User: The target is a bacterial dinitrogenase iron-molybdenum cofactor biosynthesis domain-containing protein.

Target sequence: MRKEKIAVPTNNPGGLAAERSDHFGHCDTYTVVDIVDGVIARTETANNNGHEEGGCLVPVRKLGELGVEAILVGGIGTRPLQGFAEQGIEVFFAPKALFPDAGSAVDGLLPSKFTVSV

Starting binder: DDDDDDEEESEELRLLLRVMVKSLLRFAKYMPDPKAYRKYLRSNLKKVKKAKNKRKAIRKLFKKLRAMHKEYIGDDPAFDMFDQ

Structure prediction before any mutation:
């Protein structure tokens, strides 16, 4: 059984139908999606406290502690990108114009995420 | 080679390029001509690989990518990361 955990920065209230946030770190919630054998099995939300916390690396560490393996962003700076790499979290860019909600972003990239390590 | 103080920025730009290209190749299926899009990406990556000043070459490629994607799918906040 193959399991993967993917984070999507989203506006309140979160969930697969939630609108994606414009920023990975200035988002209301992280919609965390569990993938089992290529299928979305579970969806949870993790509050980002309205992005008032300190620097951009705080959410990087939190997502690492949650066991997130990948994040789908609409935008990110180089400093947090390095942080995700250090946590072993893969970053994928998914334009909000093509994938406005968390579910569409996951579905748009899902086959590529489960294609073998190439 | 010129200035070791910029080594950290250069590594950051290379990481950003690598992540961007990986994602953009997955986008190819949404472009009007996926084969041409992949060829364009690979051709420009060769130019960056051969460039003397890789930071400048990467930034130049980001400007091209921003313009192309804006034309094909409209403006998007994600394209602001091409303004490195």
């Amino acid at each position: 059984m193959r399991k993967e955990k993917i984070a999507v920065p989203t506006n309140n209230p979160g969930g697969l139908a939630a609108e994606r946030s414009d920023h990975f770190g200035h988002c209301d919630t992280y919609t965390v999606v569990d993938i089992v054998d290529g299928v979305i099995a579970r969806t949870e939300t993790a509050n980002n406290n309205g992005h008032e916390e300190g620097g951009c690396l705080v959410p990087v560490r939190k997502l690492g502690e949650l066991g997130v393996e990948a994040i789908l962003v609409g935008g990110i700076g180089t400093r947090p990108l390095q942080g995700f790499a250090e946590q072993g979290i893969e970053v994928f860019f998914a334009p909000k114009a093509l994938f406005p909600d968390a579910g569409s972003a996951v579905d748009g990239l899902l086959p590529s995420k489960f294609t073998v390590s190439v | 080679d010129d200035d070791d103080d910029d080594e950290e920025e250069s590594e950051e730009l290379r990481l950003l390029l690598r992540v961007m290209v990986k994602s953009l190749l997955r986008f190819a299926k949404y472009m009007p001509d996926p084969k041409a899009y992949r060829k364009y990406l690979r051709s420009n990556l060769k130019k960056v690989k051969k460039a003397k000043n890789k930071r400048k070459a990467i930034r130049k490629l980001f400007k091209k990518l921003r313009a192309m994607h804006k034309e094909y799918i409209g403006d998007d906040p994600a394209f602001d990361m091409f303004d490195q």

Advisor: Every structure and binding verdict here comes from computation, not experiment.

User: Is the binder variant Leu16Phe/Met20Val/Arg26Trp a predicted upgrade or downgrade?

Advisor: A predicted downgrade. In the binder's first helix, Leu16 and Met20 lie against target Phe93, and Arg26 against Phe92 and Leu109. The variant has no reliable pose, so the cause is unclear.

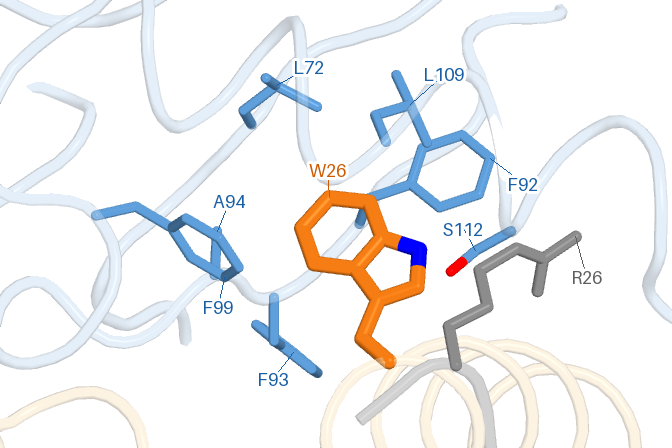
Arg26Trp near target Phe92 and Leu109, with the old side chain gray, the new one orange and target residues blue. Here and below, any dashes link polar atoms that lie close in one sampled model; the description keeps to bonds found in a majority of the models.

User: Does Leu16Tyr make a stronger or weaker binder?

Advisor: A stronger one in the model, and it becomes the best design so far. Leucine touches target Leu81 and Phe93. In a shifted pose, tyrosine covers Ile76, Gly77, Thr78 and Leu81 and hydrogen-bonds to the Ile76 backbone. Its longer reach probably outweighs the loss of binder Lys22's salt bridge to target Glu90.

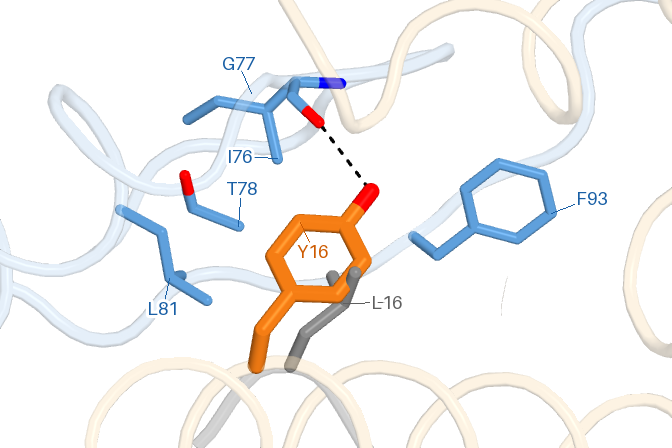
Leu16Tyr beside target Ile76, Thr78 and Leu81.

User: Should Val19Phe/Arg26Leu/Ile73Trp enhance or reduce affinity?

Advisor: It is expected to reduce it. Phe19 extends valine's contacts to target Val73, Ile76, Phe92 and Phe93, while Leu26 and the third helix's Trp73 also touch more. However, binder residues 78, 79 and 81 lose contacts, so the added bulk may unseat their loop.

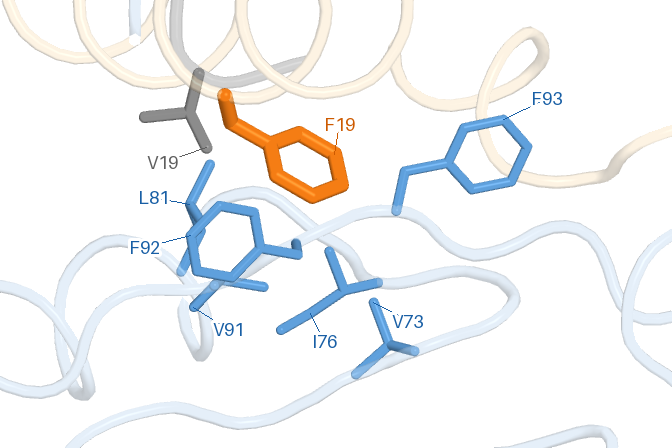
Val19Phe among target Val73, Ile76, Leu81 and Phe93.

User: Is Ile73Val/Gly74Ala/Phe82Trp an upgrade or a downgrade?

Advisor: A computed downgrade. Val73 retains target Leu98 and adds Ala97, which binder residue 74 still only grazes. In the loop, Trp82 keeps the backbone hydrogen bond to target Thr78 but loses phenylalanine's packing there, a possible cost.

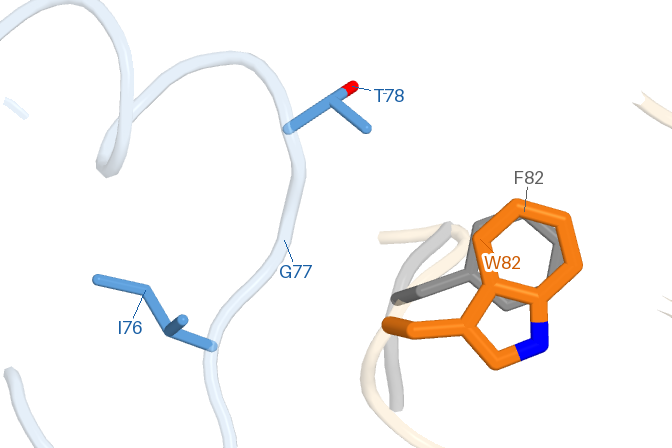
Phe82Trp near target Gly77 and Thr78.

User: Is the binder stronger or weaker with Phe82Tyr alone?

Advisor: Weaker, by prediction. Phe82 rests against target Thr78, and adding a hydroxyl leaves no dependable pose to explain the decline.

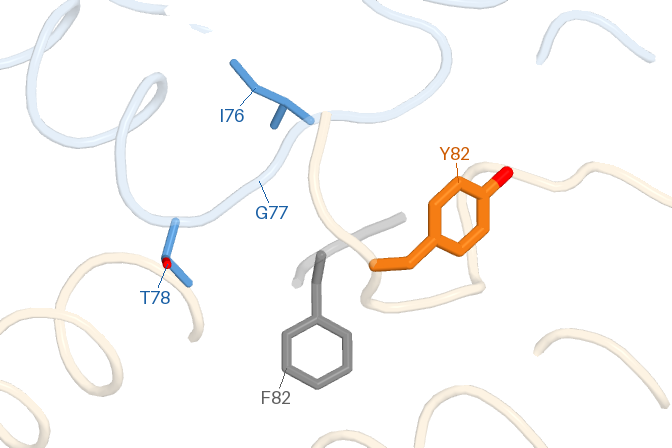
Phe82Tyr overlaid on the earlier pose, near target Gly77 and Thr78.

User: Is Tyr16Phe/Arg26Met/Ile73Leu likely to raise or lower affinity?

Advisor: It is predicted to lower it. Met26 adds target Ser112 and Lys113, and Leu73 stays on Leu98. Lacking the hydroxyl, Phe16 loses the hydrogen bond and its contacts with target Ile76 and Gly77. That plausibly hurts, though the other replacements may contribute.

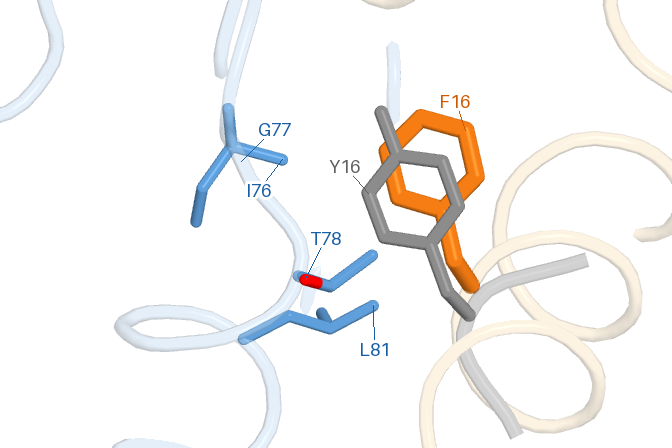
Tyr16Phe beside target Ile76, Gly77, Thr78 and Leu81.

User: Would Glu12Gln/Ala78Met/Phe82Tyr be an upgrade or a downgrade?

Advisor: A modelled upgrade, and all three carry forward. Gln12 stays on target Thr78, while Tyr82 has no stable contact. Alanine at 78 touches only target Gly74; methionine reaches the hydrophobic rings of Phe93 and Pro95 and makes a backbone hydrogen bond with Gly74. The pose shifts, and the Lys22 salt bridge returns. Met78 is a plausible contributor, but its effect is not isolated.

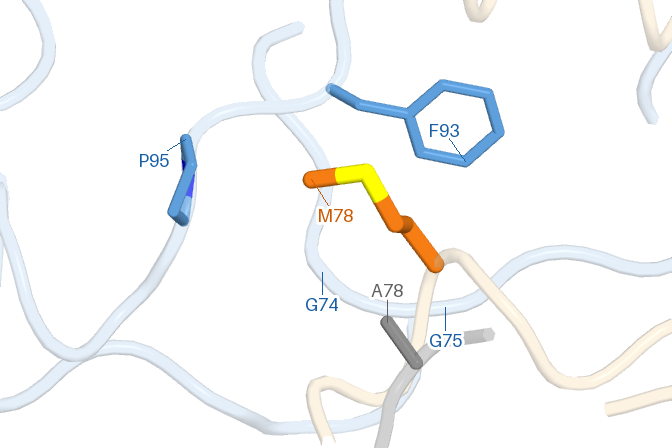
Ala78Met near target Gly74, Phe93 and Pro95.

User: Does Tyr16Leu/Lys22Arg/Pro77Ala bind more or less strongly than the best design so far?

Advisor: Less strongly, in the prediction. Arg22 reproduces lysine's contacts, including the salt bridge. Leu16 gives up target Ile76 and Thr78, and Ala77 only brushes the loop where proline meets target Asp22 and Gly74. The two smaller side chains probably leave gaps.

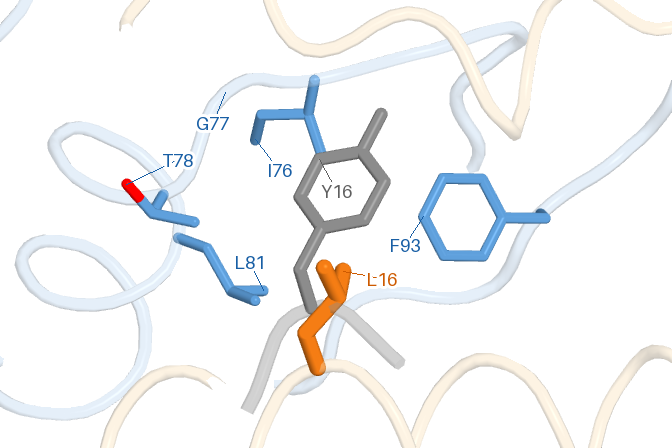
Tyr16Leu beside target Ile76, Thr78, Leu81 and Phe93.

User: Is Met20Arg/Tyr30Phe/Pro77Val affinity-enhancing or affinity-reducing?

Advisor: It is expected to be sharply reducing, with no trustworthy pose. Met20 lies on target Phe93, Tyr30 on Leu98 and Phe99, and Pro77 on Asp22 and Gly74. Putting a charge into Met20's hydrophobic site could be costly, but any of the three may be responsible.

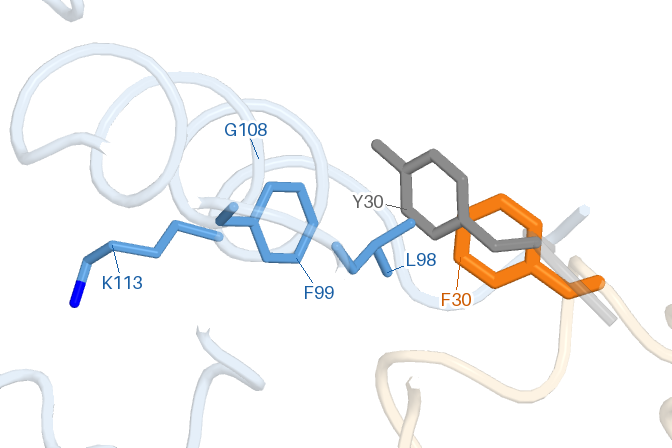
Tyr30Phe near target Leu98 and Phe99.

User: Upgrade or downgrade for Pro77Glu/Met81Leu/Tyr82Phe?

Advisor: A predicted downgrade. Glu77 trades proline's packing for a negative charge close to target Asp22, which probably repels it. Residues 81 and 82 contribute little contact before or after.

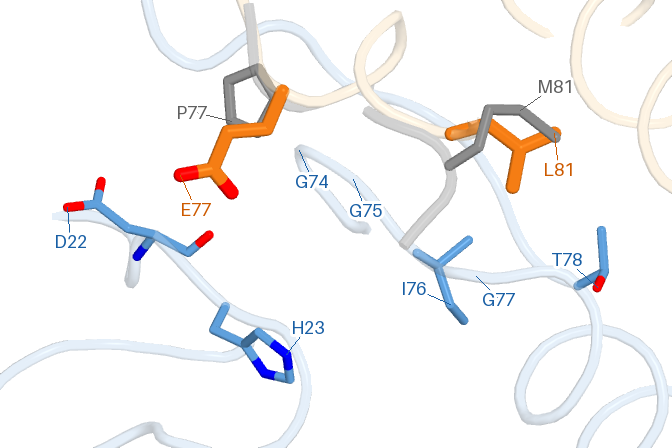
Met81Leu and Pro77Glu near target Asp22, Gly74 and Ile76.

User: Is Lys22Ile/Ser23Val/Pro77Ser a stronger or weaker binder?

Advisor: A far weaker one, as modelled, and it cannot be placed reliably. Lys22 pairs with target Glu90 and hydrogen-bonds to the Val91 backbone, while Ser23 bonds to the Phe93 backbone. Isoleucine and valine side chains can do neither, which may explain the drop, although Pro77 is lost too.

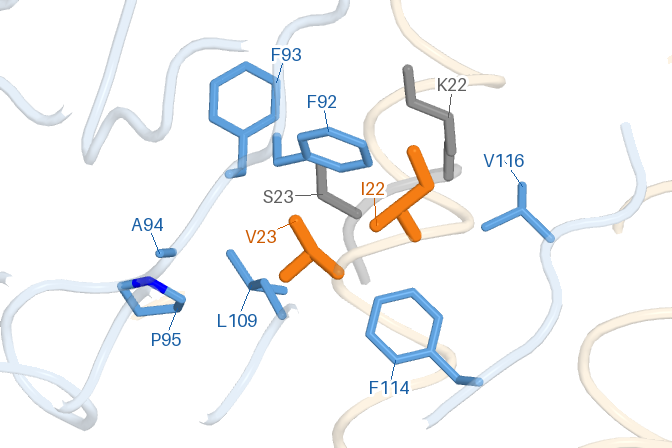
Lys22Ile and Ser23Val beside target Phe92 and Phe93.

User: Should Tyr16Leu/Ile73Thr/Tyr82Thr enhance or reduce affinity?

Advisor: A large reduction is expected, and no convincing pose emerges. Besides removing Tyr16's broad contact, it puts a polar group where Ile73 meets the hydrophobic target residues Pro95 and Leu98. Both could matter, whereas Tyr82 has no lasting contact to lose.

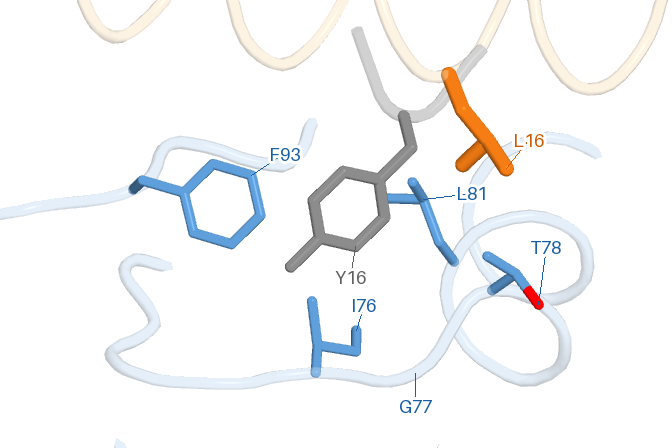
Tyr16Leu overlaid on the earlier pose, near target Ile76, Leu81 and Phe93.

User: Is Asp83Glu an upgrade or a downgrade?

Advisor: Neither; it is a predicted sideways move and is not kept. The charge is unchanged, and neither side chain at this loop position consistently touches the target.

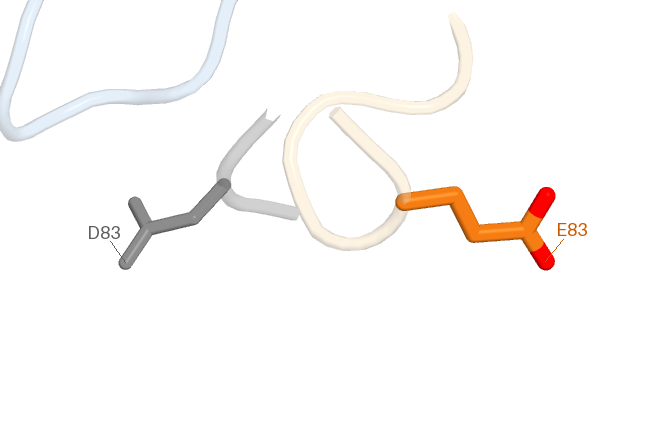
Asp83Glu with the old binder overlaid on the new pose, and no target residue close enough to draw.

User: Does Met81Ser strengthen or weaken binding?

Advisor: It strengthens predicted binding and is kept. Methionine only skims target Gly77 and Thr78. Serine settles against Gly75 and Ile76 and hydrogen-bonds to the Ile76 backbone, while binder Tyr16 loses its own bond there. A small polar side chain seems to suit this exposed backbone.

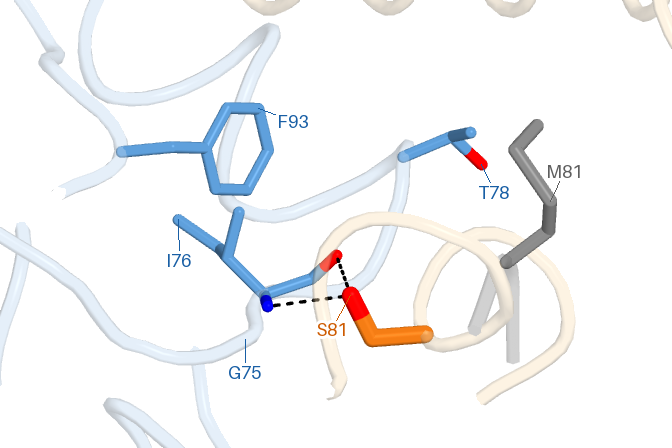
Met81Ser beside target Gly75 and Ile76.

User: Would Ser10Ala/Gln12Ser/Phe27Val enhance or reduce affinity?

Advisor: It is expected to enhance it, giving a new best design so far. Residue 10 stays off the interface, and Ser12 keeps target Thr78 but drops glutamine's hydrogen bond to Gln82. Val27 exchanges phenylalanine's contacts with target Ala94 and Pro95 for Leu98, retaining Phe99. These contacts do not clearly explain the gain.

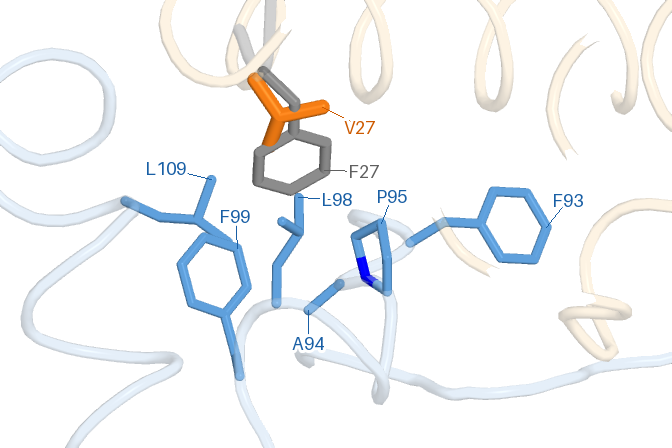
Phe27Val near target Pro95, Leu98 and Phe99.

User: Is Tyr16Thr an upgrade or a downgrade?

Advisor: A computed downgrade. Tyrosine spans target Ile76, Thr78, Leu81 and Phe93, but threonine reaches only Leu81, and binder Ser81 also loses its packing. Since Tyr16 already lacks its hydrogen bond at this stage, the ring's coverage itself appears valuable.

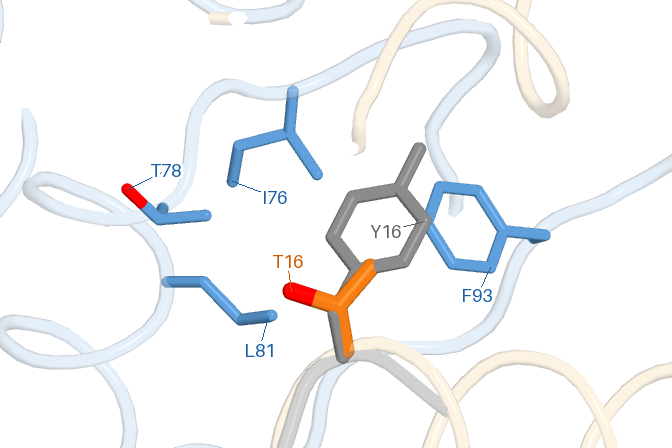
Tyr16Thr beside target Ile76, Thr78, Leu81 and Phe93.

User: Which design is best overall, and what does this target want?

Advisor: The best carries Ser10Ala/Glu12Ser/Leu16Tyr/Phe27Val/Ala78Met/Met81Ser/Phe82Tyr and is predicted to bind far better than the starting design.

Its sequence: DDDDDDEEEAESLRLYLRVMVKSLLRVAKYMPDPKAYRKYLRSNLKKVKKAKNKRKAIRKLFKKLRAMHKEYIGDDPMFDSYDQ

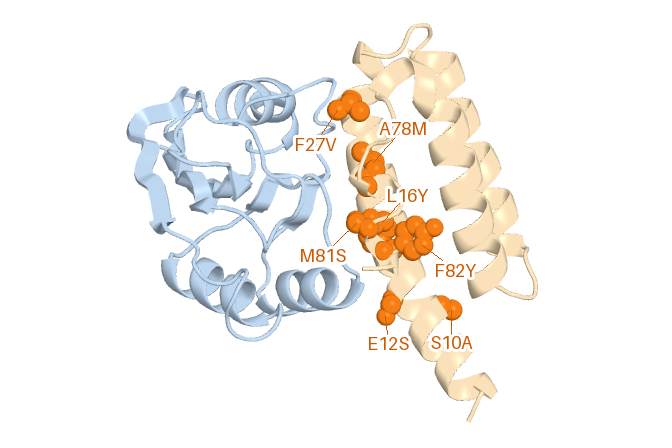
The final complex, with the target pale blue, the binder pale orange and side chains that differ from the start as orange spheres.

The predictions favor hydrophobic cover of target Leu81 and Phe93, shared among binder Leu15, Tyr16, Val19, Met20 and Met78. Binder Val27, Tyr30 and Ile73 extend that cover over target Pro95, Leu98 and Phe99. Around it, they favor polar anchors: Lys22 for target Glu90, and Ser23, Asp76 and Ser81 for the backbone of target Phe93, Lys96 and Ile76, respectively.

Single replacements support tyrosine at binder position 16 and serine at 81 most directly. Combined replacements suggest, less firmly, keeping Pro77 and avoiding negative charge near target Asp22, charged or polar groups at binder positions 20 and 73, nonpolar side chains at 22 and 23, and bulk that adds contacts at the expense of the binder's loop.